User: My target is a cyanobacterial protein of the glyoxalase/bleomycin resistance protein/dioxygenase family.

Target sequence: MTIPSTLAPGNLRRVHHIALNVKDMQASRHFYCHILGLHELTGDEIPSTLIDLVAQGKVANFVTPDGTVLDLFWEPELTPPDPDPERSFTRAYHLAFDIDPQLFDRAVEVLKDNQIAIAHGPVSRPTGRGVYCYDPDGFMVEIRCDPV

Starting 93-residue minibinder: MSELFRRIAATLRRVAREFGAEFAVNEPSTDPGTVVILEEKRAPYTGKPYADINVFFPSGDIKQNLIPLDPDLDAEAALARLDAGLREVLRSH

In silico complex, binder last:
């Protein structure tokens, strides 16, 4: 008797990394590191397979305290999706960063202080609070917290 | 603000009201329910103007439409498509 194989619940533990294409590495570094405060991997922290690419400015790596990595890949030919007059609504992909509830209002203030336009929010729901903005390439970013 | 953008706003406001969704234009909203948000933007590399339309749902889902603010666009066709598309998105949620 053969049953379909599956990974068991809990075998996949967490998201290890997320990769984004960026047209202007310095603008994105400013957004993710200098505004959002992600730690940029430097020196021995850089994965050995990426050392040369990082030195060339083609990759930058950032990490949240839980070890999840955001990899930025330089794509100088990146073009944003062109508006299309025959376009219909489609789902907007986004990345949501978690923050302590006590720091949520501070995050909103930091976005405003750095002239980052807020796309939506701050909103409060029974499931928590959230605020939405865009990175330099138009990728939607959310900052959210659990309810108090 | 172009005439097409104004007509887009009017269409979105009318449909949003029919479905009980909040509508905001060129400003953020704090409403935790269903919100239709319209912004006038310029493409980051070409500078061409477009309408950035996002529908935020309480579920966390987001539906987006980007419409060029091009004076040569068939405005009637674009507005009809927008009306139908927004109704479908709001009806299916």
């Amino acid at each position: 008797m053969t049953i379909p194989s599956t990974l068991a619940p809990g075998n996949l533990r967490r998201v290890h990394h997320i990769a984004l294409n960026v047209k202007d590495m310095q603008a994105s570094r400013h957004f993710y590191c200098h505004i959002l405060g992600l730690h940029e991997l430097t020196g021995d922290e850089i994965p050995s397979t990426l050392i040369d690419l990082v030195a060339q400015g083609k990759v930058a790596n950032f990490v949240t305290p839980d070890g999840t990595v955001l990899d930025l890949f330089w794509e100088p030919e990146l073009t944003p999706p062109d508006p299309d007059p025959e376009r219909s609504f489609t789902r907007a992909y986004h990345l949501a960063f978690d923050i302590d509830p006590q720091l949520f209002d501070r995050a909103v203030e930091v976005l405003k202080d750095n002239q980052i336009a807020i796309a939506h929010g701050p909103v409060s729901r029974p499931t928590g609070r959230g605020v939405y903005c865009y990175d330099p390439d138009g990728f939607m970013v959310e900052i959210r917290c659990d309810p108090v | 603000m172009s005439e097409l953008f104004r007509r887009i706003a009017a269409t979105l406001r009318r449909v949003a009201r029919e479905f009980g969704a909040e509508f905001a234009v060129n400003e953020p909203s704090t409403d935790p329910g269903t919100v239709v948000i319209l912004e006038e933007k310029r493409a980051p590399y070409t500078g061409k103007p477009y309408a950035d339309i996002n529908v935020f749902f309480p579920s966390g889902d987001i539906k987006q439409n980007l419409i060029p603010l091009d004076p040569d666009l068939d405005a009637e066709a674009a507005l009809a498509r927008l009306d139908a598309g927004l109704r479908e998105v709001l009806r299916s949620h």

What is the site like?

Expert: It combines a proline-rich target loop leading to Phe89 and Arg91, another loop around His120, and strands carrying Tyr132 and Tyr134. All structures and effects on binding here are computed, not measured.

User: What do the binder substitutions V25I and N65L do together?

Expert: Predicted affinity falls. Position 25, in strand 1, makes no lasting target contact either way. In strand 4, Leu65 keeps asparagine's contacts with target Arg87 and Phe89 and adds Ser88. Losing a polar group beside this loop may cost something, but neither substitution is isolated.

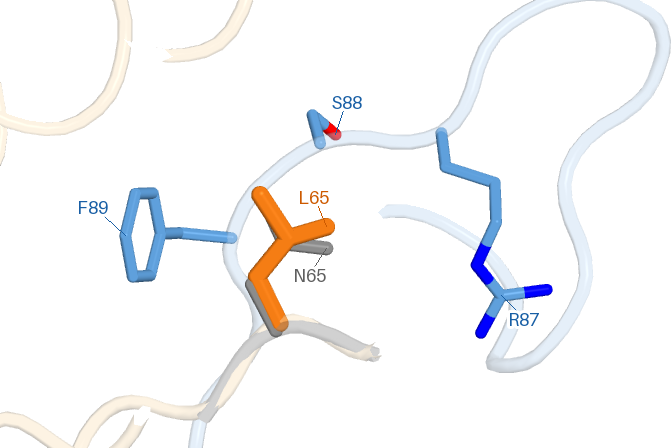
N65L by target Arg87, Ser88 and Phe89, with the old binder overlaid on the new pose: old side chain gray, new orange, target blue. The close-ups each come from a single predicted structure, whose polar contacts are dashed; the text follows the consensus of the predictions, so the two can differ.

User: And P32L with N65Y?

Expert: This variant also lowers predicted affinity. Binder loop residue 32 keeps its backbone hydrogen bond to target Arg125 and now touches Val123. Binder Tyr65 covers more of the target loop than asparagine and hydrogen-bonds to its Pro85 backbone. These added contacts don't explain the decline.

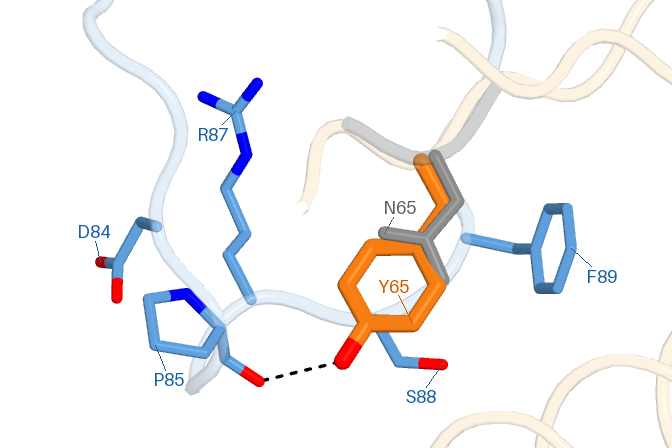
N65Y with target Asp84, Pro85 and Arg87 to Phe89.

User: What about K41M?

Expert: Predicted affinity rises, and this becomes the working design. The strand 2 lysine only grazes target Tyr134, whereas methionine rests against it, and binder Gln64 gains a hydrogen bond to the same tyrosine. An uncharged, flexible side chain probably suits the aromatic ring better.

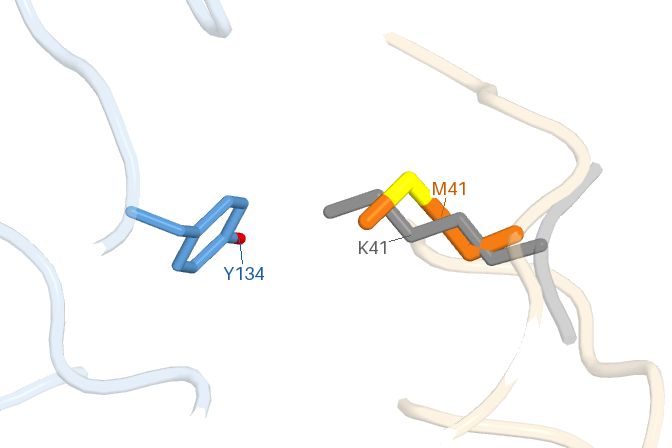
K41M beside target Tyr134.

User: What does K63E do?

Expert: Predicted affinity holds about level, so it isn't kept. In strand 4, lysine sits near the like charge of target Arg91. Glutamate forms a salt bridge there and hydrogen-bonds to the target backbone at Thr90 and Arg91, yet this attractive chemistry brings no clear benefit.

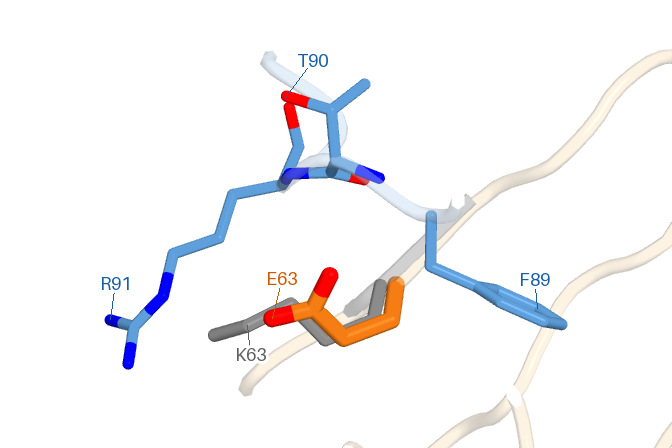
K63E with target Phe89, Thr90 and Arg91.

User: How does N65P fare?

Expert: Predicted affinity falls sharply. Proline still touches target Phe89 but loses Ser88. Binder Ile53 also loses target Phe89, and binder Arg81 its salt bridge to target Glu86. Proline constrains the backbone and lacks an amide hydrogen, so it may distort strand 4.

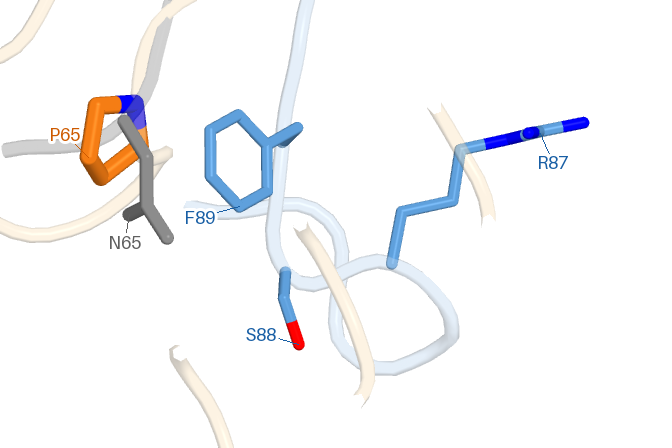
N65P with target Arg87, Ser88 and Phe89.

User: And K63E combined with N65K?

Expert: Predicted affinity rises, and both join K41M in the working design. Glu63 hydrogen-bonds to the target backbone at Thr90 and Arg91. Lys65 trades asparagine's contact with target Ser88 for hydrogen bonds to the Pro85 and Arg87 backbone. Since K63E alone changes little, lysine seems to matter, alone or with glutamate, perhaps because its long chain brings an amino group to the loop's carbonyls.

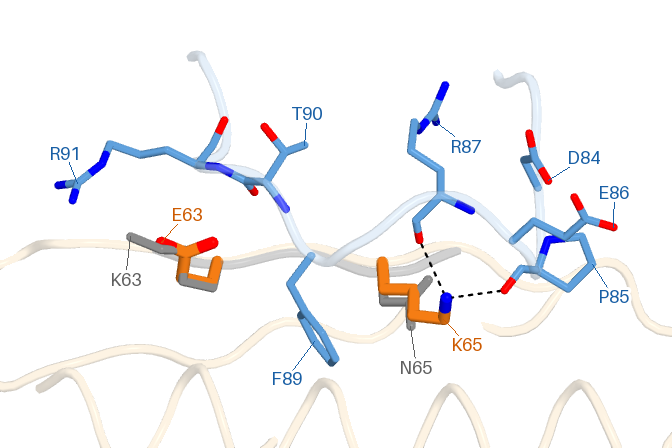
N65K and K63E with target Asp84 to Arg87 and Phe89 to Arg91.

User: What happens with K65N and L66R?

Expert: The pair lowers predicted affinity. Asn65 gives up lysine's hydrogen bonds to the loop. Next door, Leu66 lies against target Pro81 and Pro83 and pairs backbones with Asp84; arginine exchanges all that for a hydrogen bond to the target's Gly138 backbone. Either loss could be responsible.

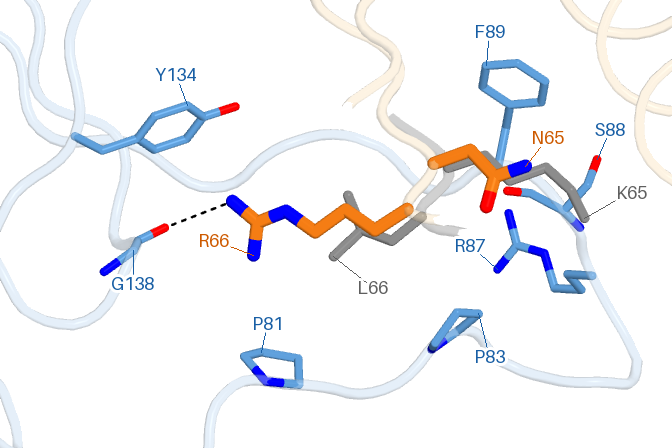
L66R and K65N with target Pro81, Pro83, Phe89 and Gly138.

User: How about E39R with D52E?

Expert: Predicted affinity goes down. In strand 2, Arg39 reaches the target's Ile118 backbone, where glutamate had no stable partner. In strand 3, Glu52 keeps aspartate's hydrogen bond to target Tyr134, but binder Gln64 loses its own, suggesting a disturbed polar network.

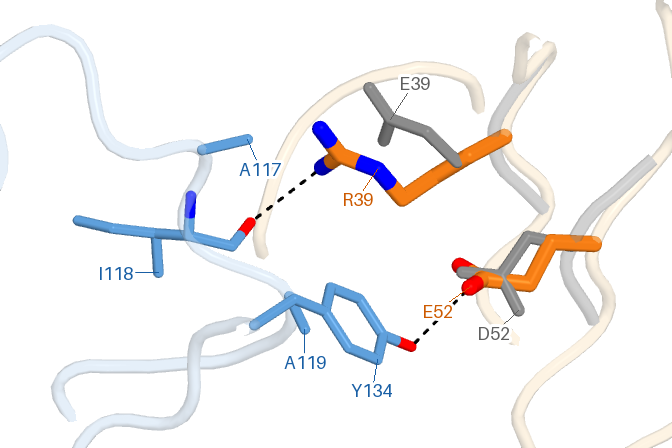
D52E and E39R with target Ala117 to Ala119 and Tyr134.

User: And D52E with I53V?

Expert: The fall in predicted affinity is large. Val53, like isoleucine, touches target Phe89. Glu52 still hydrogen-bonds to target Tyr134 but no longer nestles against it. Binder Gln64 loses its bond to that tyrosine, and binder Tyr50 and Leu66 lose target Pro81, so the disruption appears to spread.

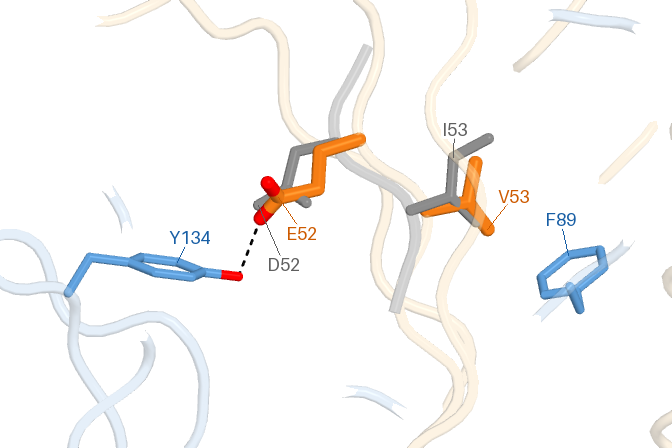
D52E and I53V with target Phe89 and Tyr134.

User: What comes of P28A?

Expert: Predicted affinity is essentially unchanged, and proline stays. Both side chains touch target Ile118 from a binder loop, so the ring seems unnecessary for that contact.

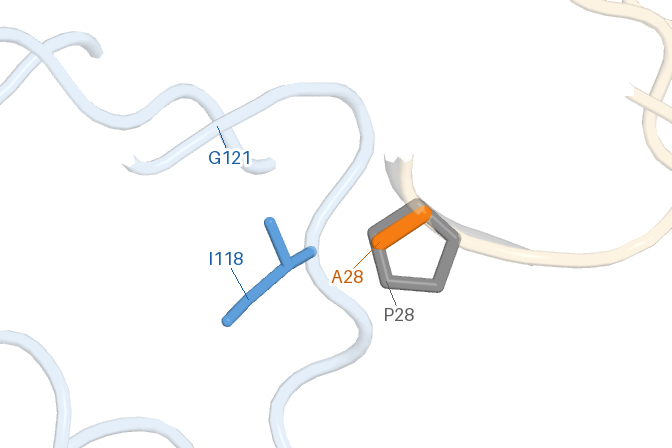
P28A with target Ile118 and Gly121.

User: What about D52E with L66K?

Expert: Predicted affinity drops. Glu52 preserves the contacts with target Tyr134, while Lys66 keeps target Pro83 but loses Pro81 and the Asp84 backbone bond. A new salt bridge from binder Lys48 to target Asp82 apparently fails to compensate.

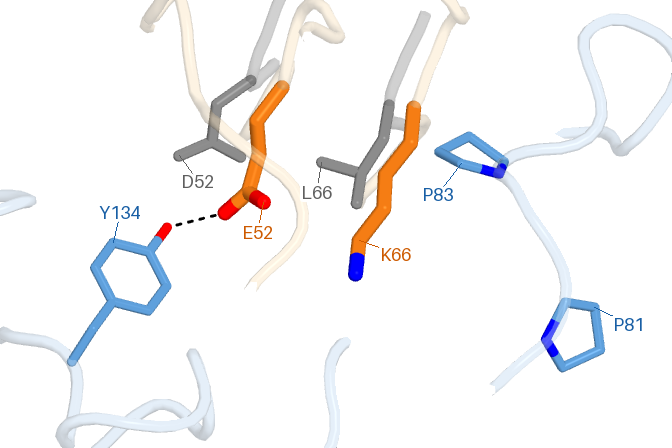
L66K and D52E with target Pro81, Pro83 and Tyr134.

User: And I53V alone?

Expert: Predicted affinity stays about the same, and the working design keeps isoleucine. Valine is one carbon smaller but still reaches target Phe89, which may be all this position needs.

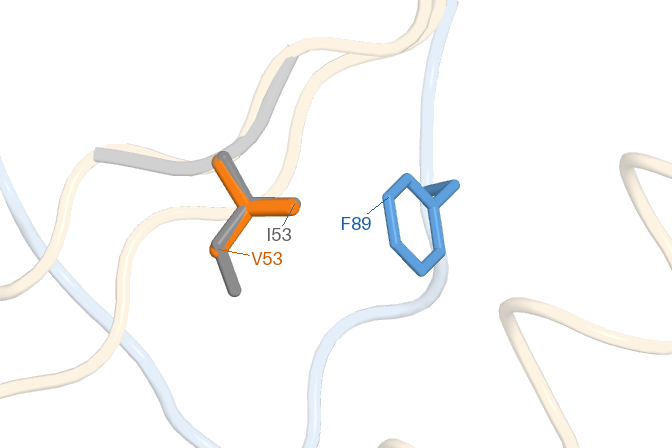
I53V beside target Phe89.

User: And D52E alone?

Expert: Here predicted affinity falls. Glu52 retains its contacts with target Tyr134, but binder Gln64 loses its bond there and binder Tyr45 leaves target Pro80. Every variant containing D52E declines, though the lost contacts vary, so aspartate's shorter reach probably fits better. The steeper fall with I53V suggests those neighbors influence each other.

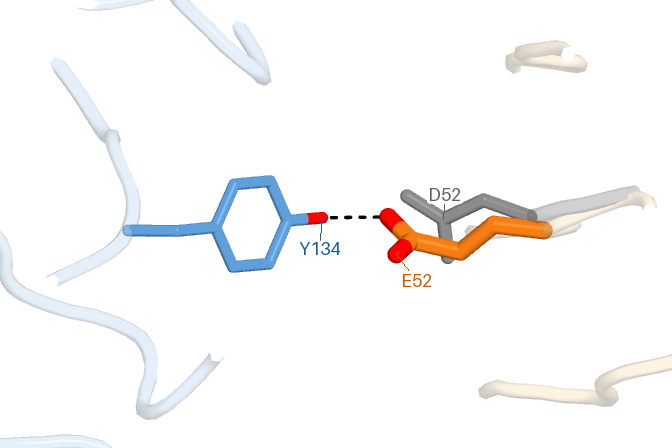
D52E beside target Tyr134.

User: What is the effect of R81Y?

Expert: It reduces predicted affinity. From helix 2, either side chain touches target Glu86, but tyrosine lacks the complementary charge. Binder Tyr50 and Leu66 also lose target Pro81, and binder Pro68 loses target Asp84. Both charge and loop fit may contribute.

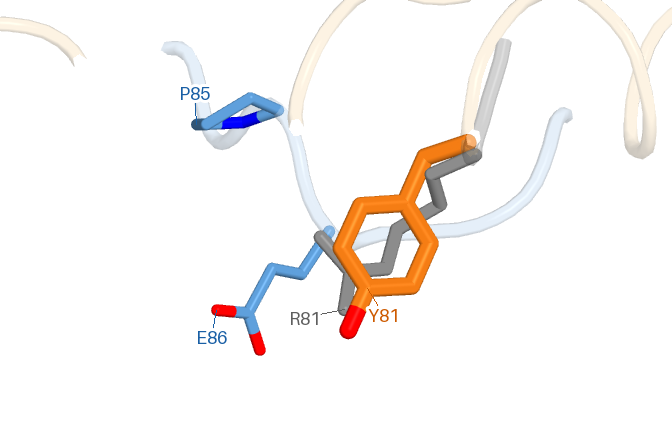
R81Y with target Pro85 and Glu86.

User: How do E39R and A43S fare together?

Expert: Predicted affinity declines. Arg39 gains a hydrogen bond to the target's Ile118 backbone and touches Tyr134. Also in strand 2, Ser43 loses alanine's faint contact with target Pro81. Other contacts come and go, leaving no clear cause.

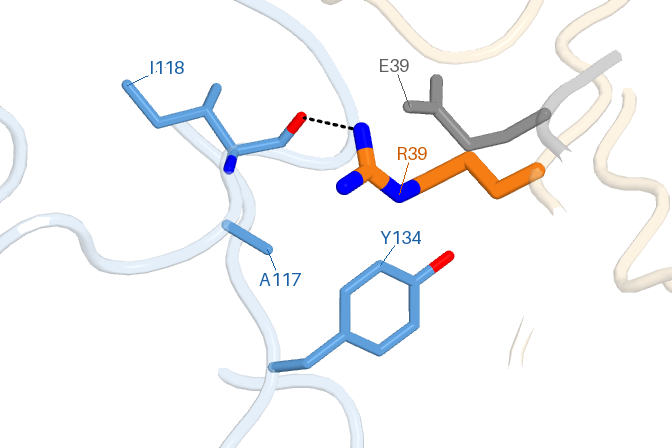
E39R with target Ala117, Ile118 and Tyr134.

User: What about L66F?

Expert: Predicted affinity falls with this variant. Phenylalanine keeps target Pro83 but loses leucine's Pro81 contact and Asp84 backbone bond. Hydrophobicity alone seems insufficient; the loop probably prefers leucine's shape.

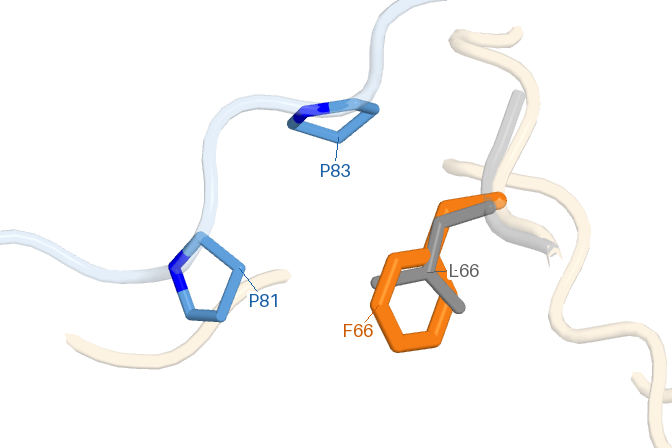
L66F with target Pro81 and Pro83.

User: And E39R with L66K?

Expert: Predicted affinity is lower. Arg39 merely brushes the target, while Lys66 again loses target Pro81 and Asp84. Binder Pro32 also loses its backbone bond to target Arg125. This fits a preference for leucine at 66, although neither substitution is tested alone.

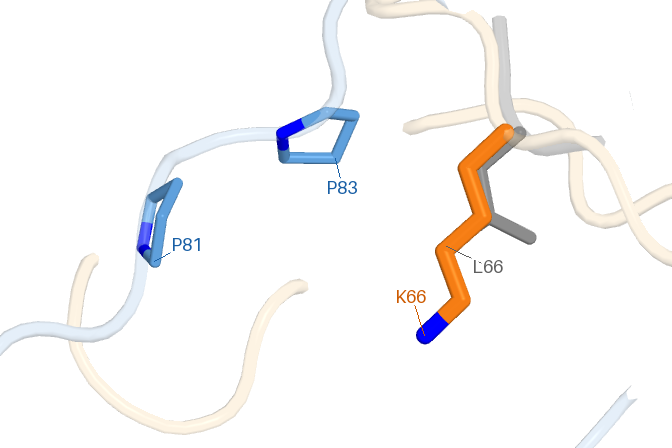
L66K with target Pro81 and Pro83.

User: Which design is best overall?

Expert: The one carrying K41M, K63E and N65K. Its predicted affinity is far above the starting design's, and its interface is modelled with confidence.

Final sequence: MSELFRRIAATLRRVAREFGAEFAVNEPSTDPGTVVILEEMRAPYTGKPYADINVFFPSGDIEQKLIPLDPDLDAEAALARLDAGLREVLRSH

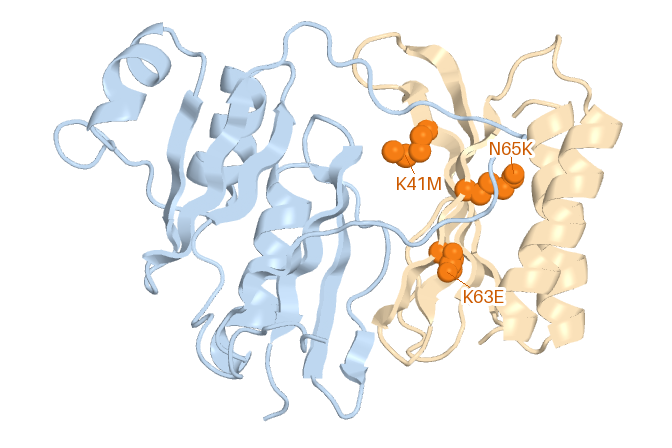
The final complex, target pale blue and binder pale orange, with the K41M, K63E and N65K side chains as orange spheres.

User: So what does this target want from a binder?

Expert: The predictions favor a strand that pairs with the target's backbone: binder Ile62, Gln64 and Leu66 bond to target Ala92, Thr90 and Asp84. Along it, they favor Lys65, accompanied by Glu63, for reaching the loop backbone, and leucine at 66 against the prolines.

Hydrophobic binder residues Ile53, Leu82, Leu86 and Val89 surround target Phe89, while binder Val35, Ile37 and Phe56 cover target His120. Target Tyr134 takes hydrogen bonds from binder Asp52, Asn54 and Gln64. Methionine is favored over lysine at binder position 41, though its tyrosine contact does not persist in the final model.

As single substitutions, P28A and I53V are tolerated. The predictions argue against proline at binder position 65, glutamate at 52, phenylalanine at 66 and tyrosine at 81. Less certainly, since they appear only in pairs, they disfavor positive charge at 39 or 66 and leucine or tyrosine at 65.